# Fitting an antibody to a mixed surface on a STAS domain

How do you grip a surface that is oily in one place and charged right next door? That is the problem this STAS domain-containing protein poses. Its site mixes phenylalanine, leucine and isoleucine with aspartates, arginines and amides. Covering the hydrocarbon is generally favorable, but any polar group we bury along the way gives up water and needs a new partner.

Here is the target: MYSVEADKSKRLVVISAAGRVTKEEAKQAAQRVRDILKDFAPGFRVLADFRWLQSMDTAAARHLAEIMDALTEKKVESVIRVMPDPHKDIGLNILSQFHYGPEIQITTFDTLADALQSLVKEGGETSEGMATRDQ

And here is our starting binder, an antibody Fv: VH: EVQLVQSGAEVKKPGASVKVSCKASGYTFTDDAMHWVRQAPGQGLEWIGGIMPELGRTIYRRKFQGRVTMTADTSTSTVYMELSSLRSEDTAVYYCARLSFNALTYWGQGTLVTVSS VL: DVQVTQSPSSLSASVGDRVTITCRSSQSLYYYNGINLLSWYLHKPGKAPQLLIYEASKRASGVPDRFSGSGSGTDFTLTISSLQPEDFATYYCMQLLDVPYTFGQGTKVEIK

Co-folded model of the target and the binder:
Amino acid sequence: MYSVEADKSKRLVVISAAGRVTKEEAKQAAQRVRDILKDFAPGFRVLADFRWLQSMDTAAARHLAEIMDALTEKKVESVIRVMPDPHKDIGLNILSQFHYGPEIQITTFDTLADALQSLVKEGGETSEGMATRDQ
Amino acid sequence: EVQLVQSGAEVKKPGASVKVSCKASGYTFTDDAMHWVRQAPGQGLEWIGGIMPELGRTIYRRKFQGRVTMTADTSTSTVYMELSSLRSEDTAVYYCARLSFNALTYWGQGTLVTVSS
Amino acid sequence: DVQVTQSPSSLSASVGDRVTITCRSSQSLYYYNGINLLSWYLHKPGKAPQLLIYEASKRASGVPDRFSGSGSGTDFTLTISSLQPEDFATYYCMQLLDVPYTFGQGTKVEIK
Repeated sequence: MYSVEADKSKRLVVISAAGRVTKEEAKQAAQRVRDILKDFAPGFRVLADFRWLQSMDTAAARHLAEIMDALTEKKVESVIRVMPDPHKDIGLNILSQFHYGPEIQITTFDTLADALQSLVKEGGETSEGMATRDQ
Repeated sequence: EVQLVQSGAEVKKPGASVKVSCKASGYTFTDDAMHWVRQAPGQGLEWIGGIMPELGRTIYRRKFQGRVTMTADTSTSTVYMELSSLRSEDTAVYYCARLSFNALTYWGQGTLVTVSS
Repeated sequence: DVQVTQSPSSLSASVGDRVTITCRSSQSLYYYNGINLLSWYLHKPGKAPQLLIYEASKRASGVPDRFSGSGSGTDFTLTISSLQPEDFATYYCMQLLDVPYTFGQGTKVEIK
């Protein structure tokens, strides 16, 4: 299952996935992201909450790439990911390295609490020395 | 057993192109990335770029941008690296390597490309 | 770009010696959840490189336990606890945190 939510006042897109993500779900999520981004200006942020993601169909990778391409085209400023176990890598790290440009700040946390704390700090102050480093 | 088998050695003149193949077996040829690394005589290892075979998406080190093209044929589990406008400095052994577990875990045997006048 | 620098460039040692090779990164290689994206390789003439250590400290399958990796952030070490005749080779560290992926210059280990 998935959800894609937008908070225009915070210039934030929240993408969540849980359980097994199918090709059709990933395709629908990509379309939802493209629709939401029609109303966003460059420099927005993304929170990708994958705490409950167990697996993703191999065929879904194309649609994840489409999401990353859409975010890049709309000039996303930063992508914050929540992934509790790096050894359950479903290819997200590799996809990110192939699709995001070097100007996009990508940060990964193992807890939602740390990810939310990072969003508060970025929204309220300059990101001196805090950029791509966790904790 | 994972195996990466590369095409044979090549001798080329400056200005020509070379296309090296890397055939994978013993695992599911999926969205895993395949990377290319070279070693010129007397030099260290140098990363060239990589491809995600299912997506056809590529990344290249900047110095090779515009001269290198990586492609994949998923029906034969084969990736290709083509390097154009060859120079004598491109004389090297070229390796394909599969990225898994955050490392280059499996390597092809290497393909010597010699560029000489 | 992230640069990694090895030290020393070469060394000579006797069988049974403890050998230490260092790798320093221009940026932290910490990913998240305790993982550092640095790997170590052994390379002999005429053979493909061989993975020794991944994620800074984890030994690859089939690698003898005399090989160990340590370090975090910017400073990393490969240790061979008791050098064997088959360990003469060139050793490379490699960072995989950011594209372009980069190797150290290599350390040639020669057996006396």

Binder residues carry HC for the heavy chain or LC for the light chain, and unlabeled residues belong to the target. Numbering runs sequentially along each chain, without an antibody scheme. Every structure and every effect on binding here is computed, and none is measured. Each round edits the best design so far, which I call the parent.

## Round 1: LC L97Y

We begin with LC L97Y, and predicted binding holds steady against the parent. LC Leu97, in CDR-L3, hydrogen-bonds to Gln97 through its backbone, and tyrosine does the same. A backbone bond can survive a change of side chain, which may explain the tolerance. Elsewhere, HC Met52 loses touch with Ile94. We keep the starting design.

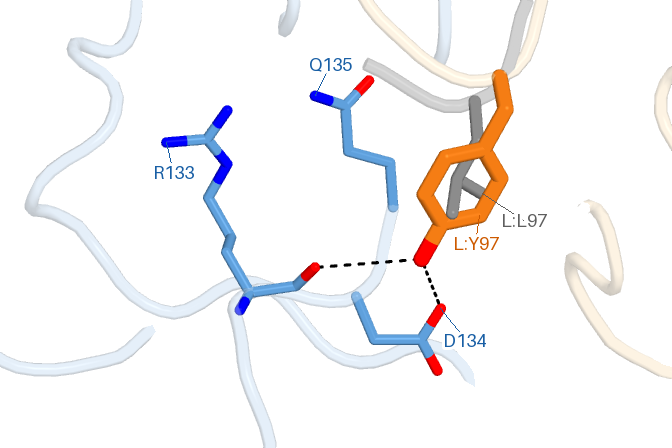
LC L97Y, with the old side chain in gray, the new one in orange, and target Arg133, Asp134 and Gln135 in blue. These views use one predicted model apiece and draw its polar contacts as dashes; the text goes by what most predictions agree on, which may be fewer bonds.

## Round 2: LC D98Q

Next door, LC D98Q gives a better predicted binder. The aspartate only grazes Gln97, and so does the glutamine. We have removed a negative charge at the edge of the interface, which could make that edge cheaper to bury, but the contacts themselves don't explain the gain. This becomes the parent.

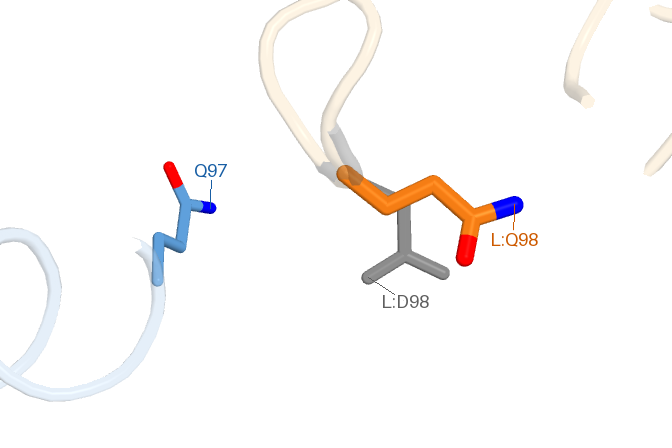
LC D98Q beside target Gln97.

## Round 3: HC T105V

Checked in silico, HC T105V looks like a wash. This CDR-H3 edit trades a hydroxyl for a methyl while keeping the branched shape. Neither residue makes lasting contact with the target, so there is probably little for the target to notice. The parent stays.

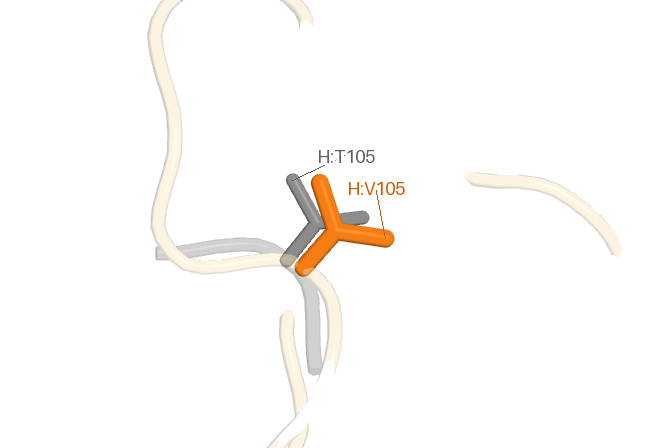
HC T105V, with no target residue near enough to draw.

## Round 4: LC K58N and LC L97Y

Versus the parent, LC K58N with LC L97Y is predicted to bind about equally well. In CDR-L2, LC Lys58 hydrogen-bonds to His87, and the shorter asparagine lets go. LC Tyr97 again keeps the backbone bond to Gln97. The link to His87 seems dispensable, although the edits could be offsetting each other. We carry neither forward.

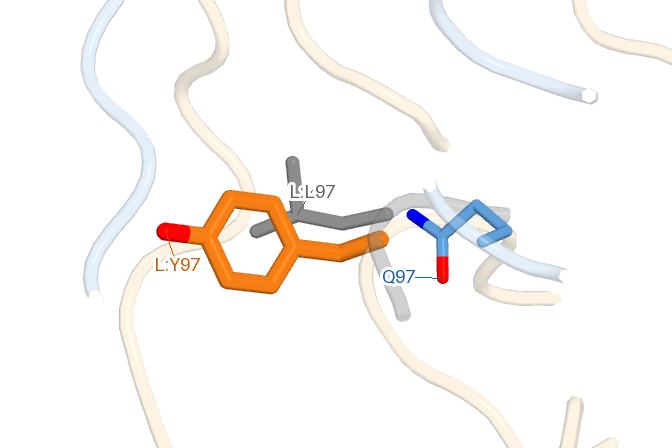
LC L97Y beside target Gln97.

## Round 5: LC L96H

With LC L96H, modelled binding improves over the parent. LC Leu96, in CDR-L3, only brushes Gln97 in this parent, whereas histidine makes a backbone hydrogen bond to it. LC Val99 also settles against Gln97, while LC Lys58 releases His87.

Why would a side chain matter to a backbone bond? Perhaps histidine helps position the loop. That is tentative, since leucine makes the same bond in the starting design. We keep the histidine alongside LC Gln98.

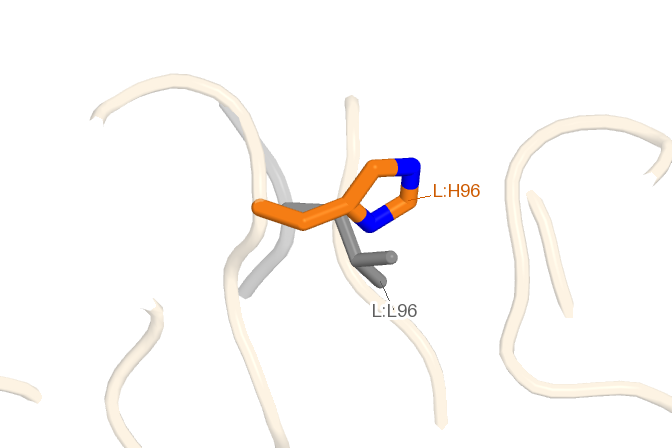
LC L96H, with no target residue close enough to be shown.

## Round 6: LC Y32N

Over in CDR-L1, LC Y32N gives a worse predicted binder. LC Tyr32 does two jobs: it hydrogen-bonds to the backbone of Met83, and it lies against Met83, Pro86, Asp89, Thr108, Phe109 and Asp110. Asparagine keeps that bond and adds one to Asp110, but its packing shrinks to Thr108. Even with new contacts from its neighbors, a small amide apparently cannot replace a broad ring. Tyrosine stays.

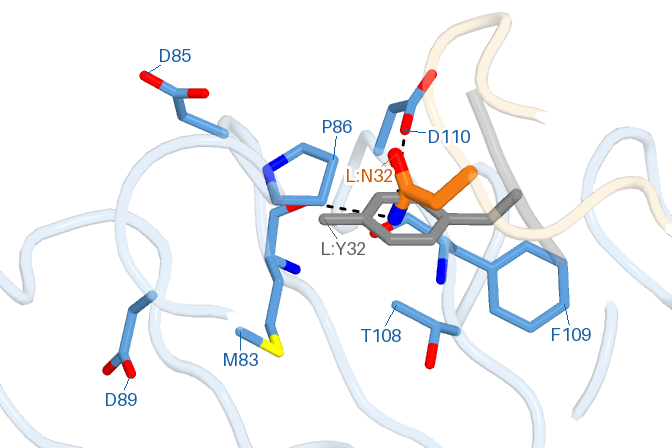
LC Y32N among target residues including Met83, Pro86, Thr108 and Asp110.

## Round 7: HC L55N and HC L99I

In the computation, HC L55N with HC L99I looks like a downgrade. HC Leu55, in CDR-H2, rests against Arg62, and asparagine exchanges that for a hydrogen bond to His99. In CDR-H3, HC Ile99 touches Ile94 as the leucine does. Lost packing against the arginine is a plausible cost, but so is isoleucine's different branching, and we cannot separate them. Both edits are dropped.

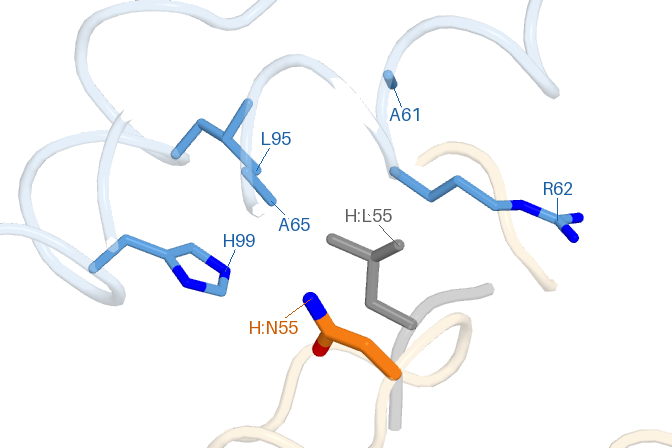
HC L55N with target Ala61, Arg62, Ala65, Leu95 and His99.

## Round 8: LC Y32L

Against the parent, LC Y32L is expected to bind worse. Leucine preserves packing with Pro86, Thr108, Phe109 and Asp110, but loses Asp89 and all contact with Met83, including the hydrogen bond.

Now compare the asparagine. It keeps the bond and little of the packing, while leucine keeps much of the packing without the bond. The likely lesson is that this spot wants both, so we retain tyrosine.

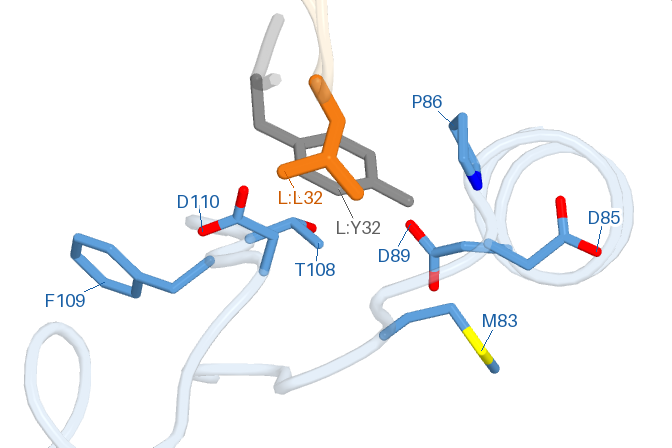
LC Y32L among target residues including Met83, Pro86, Phe109 and Asp110.

## Round 9: LC L97Y

We return to LC L97Y, now beside LC His96, and computed binding stays level with the parent. The backbone bond to Gln97 persists, and the ring adds no steady contact of its own. LC Val99 slips away from Gln97 at no evident net cost. The parent is unchanged.

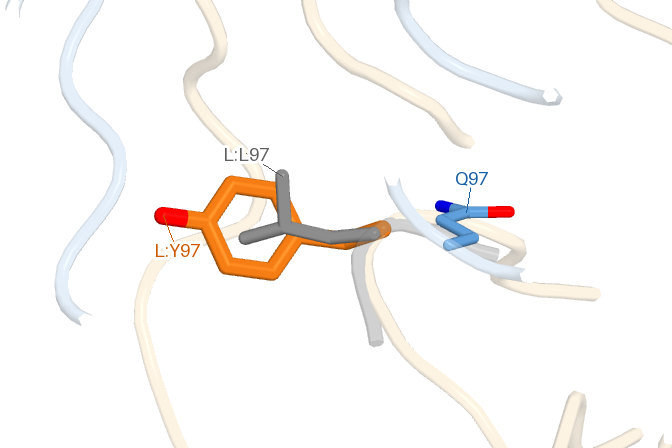
LC L97Y and target Gln97.

## Round 10: HC L99R and LC L97Y

Together, HC L99R and LC L97Y make a better predicted binder. HC Leu99 offers only packing against Ile94. Arginine keeps that and also hydrogen-bonds to Asn93 and Gln97. Think of its construction: a hydrocarbon stem with a tip rich in hydrogen-bond donors, well suited to an oily residue flanked by amides. LC Tyr97 keeps the usual backbone bond, and LC Tyr31 stops packing against Asn93.

Because LC L97Y alone changes little on this same parent, the arginine probably drives the gain, though the two might cooperate. Both enter the new parent.

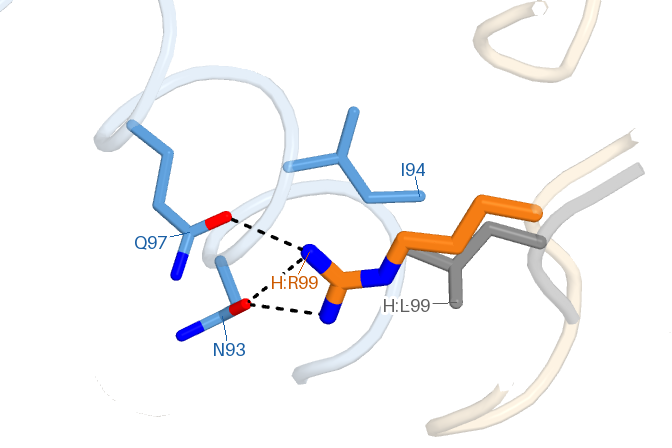
HC L99R with target Asn93, Ile94 and Gln97.

## Round 11: HC R57W

Modelled on that parent, HC R57W looks like a severe downgrade. HC Arg57, in CDR-H2, forms a salt bridge with Asp69, hydrogen-bonds to His99, and leans on Phe98 and His99. Tryptophan finds packing with Ala65, Leu95 and His99, but makes neither polar link. HC His35 also loses Phe98, and light-chain contacts shift. A large neutral ring seems a poor exchange for a charge partner to Asp69. We keep arginine.

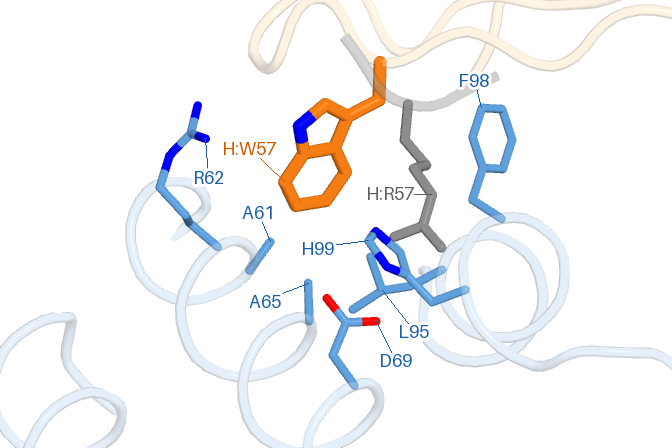
HC R57W among target residues including Ala65, Asp69, Leu95, Phe98 and His99.

## Round 12: HC R99V and LC Y32T

Versus the parent, HC R99V with LC Y32T is predicted to bind far worse. Valine loses the bonds to Asn93 and Gln97 and scarcely reaches Ile94. Threonine loses the Met83 bond and retains packing only with Pro86 and Thr108. LC Tyr31 picks up some packing but gives up its bond to Asn93. Both shorter side chains thin out the interface, so we cannot assign the loss to either alone. Neither is kept.

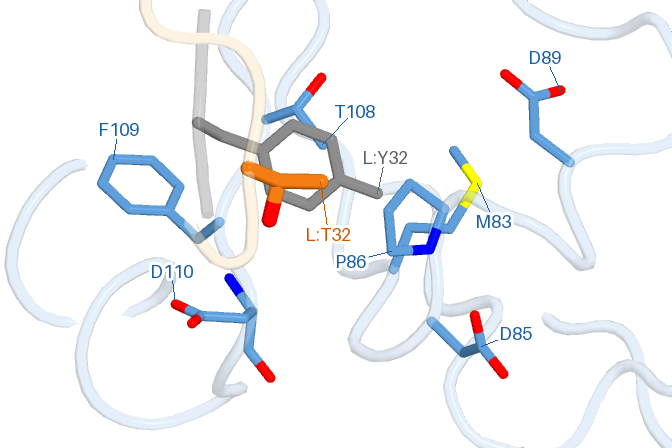
LC Y32T among target residues including Met83, Pro86 and Thr108.

## Round 13: LC Y31R

With LC Y31R, predicted binding deteriorates sharply from the parent. LC Tyr31, in CDR-L1, hydrogen-bonds to Arg81, Asp89 and Asn93. Its hydroxyl can both donate and accept, which suits such mixed company.

Arginine makes salt bridges with Asp89 and Asp134, and that sounds attractive. But it also puts positive charge near Arg81, and neighboring LC Tyr32 loses its Met83 bond and its packing with Phe109 and Asp110. Repulsion and a disturbed neighbor plausibly outweigh the new bridges. The parent stands.

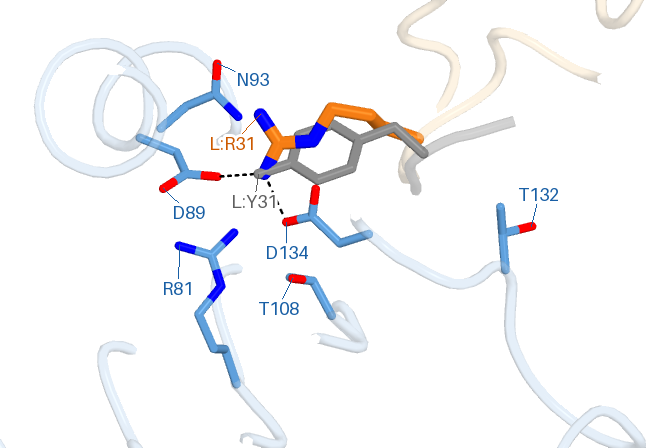
LC Y31R among target residues including Arg81, Asp89, Asn93 and Asp134.

## Round 14: HC F101Y

HC F101Y yields a worse binder in the prediction. HC Phe101, in CDR-H3, just skims Ile90, and tyrosine has no stable target contact, so the direct contacts tell us little. The effect may be indirect: although some contacts appear elsewhere, HC Met52 loses Ile94, HC Arg99 loses its bond to Asn93, and LC Tyr31 loses its bond to Asp89. Phenylalanine stays.

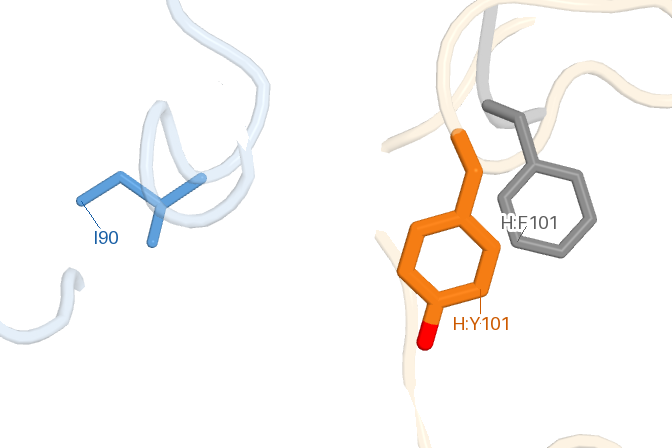
HC F101Y near target Ile90.

## Round 15: HC M52V and HC R99I

Checked in silico, HC M52V with HC R99I looks like a step down. In CDR-H2, the long, flexible HC Met52 spans Ile94, Leu95 and Phe98, while valine reaches only Phe98. HC Ile99 gives up arginine's bonds to Asn93 and Gln97 and hardly meets Ile94. Both replacements are hydrophobic, yet both seem to lack reach. We cannot divide the cost between them, and we keep the parent.

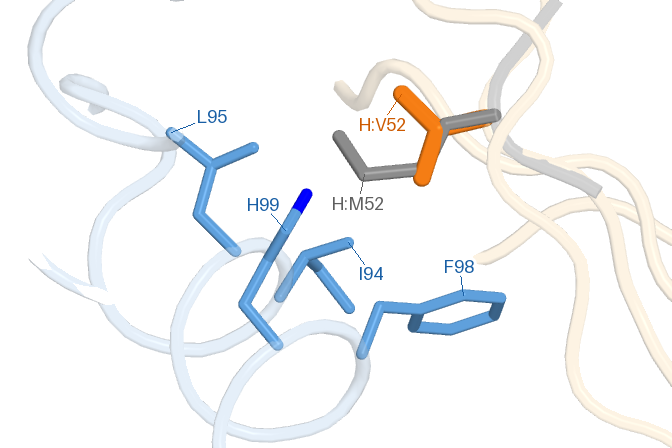
HC M52V with target Ile94, Leu95, Phe98 and His99.

## The design with HC L99R, LC L96H, LC L97Y and LC D98Q

Our best design overall is the one from round 10. It is predicted to bind far better than the start, and its interface is modelled with confidence.

Here is its sequence: VH: EVQLVQSGAEVKKPGASVKVSCKASGYTFTDDAMHWVRQAPGQGLEWIGGIMPELGRTIYRRKFQGRVTMTADTSTSTVYMELSSLRSEDTAVYYCARRSFNALTYWGQGTLVTVSS VL: DVQVTQSPSSLSASVGDRVTITCRSSQSLYYYNGINLLSWYLHKPGKAPQLLIYEASKRASGVPDRFSGSGSGTDFTLTISSLQPEDFATYYCMQHYQVPYTFGQGTKVEIK

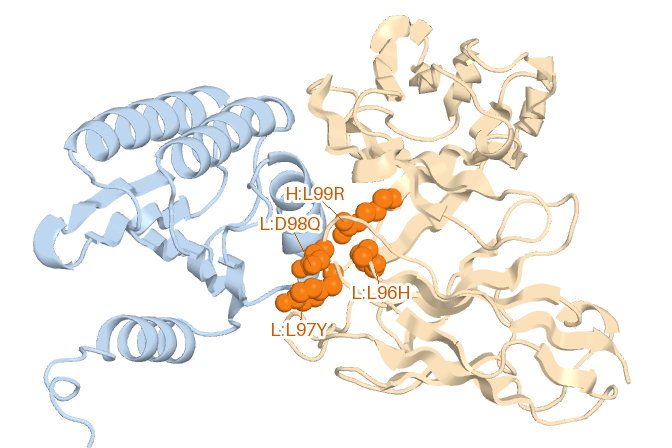
The whole final complex, with the target in pale blue, the binder in pale orange, and side chains that differ from the start as orange spheres.

So what does this target want? On the heavy chain, the predictions favor hydrophobic cover bordered by long polar side chains. HC Met52 lies across Ile94, Leu95 and Phe98, with HC Ala33, HC His35 and HC Ile59 also surrounding Phe98. HC Arg57 supplies a positive partner for Asp69, and HC Arg99 covers Ile94 while reaching Asn93 and Gln97.

On the light chain, they favor aromatic rings that can also hydrogen-bond: LC Tyr31 for the mixed charges of Arg81 and Asp89, and LC Tyr32 for the Met83 backbone and the surface around it. CDR-L3 holds Gln97 through backbone bonds and LC Tyr101, and it fares better with LC His96 and neutral LC Gln98, for reasons that are less clear. LC position 97, HC position 105 and probably LC position 58 tolerate the replacements tried.

The predictions argue against shrinking LC Tyr32, trading HC Arg57 for neutral bulk, placing positive charge beside Arg81, or adding a hydroxyl to HC Phe101. With less certainty, because those edits come in pairs, they also disfavor short branched residues at HC positions 52 and 99 and asparagine at HC position 55. Across this site, they tend to favor side chains that pack against the surface and satisfy its polar groups at the same time.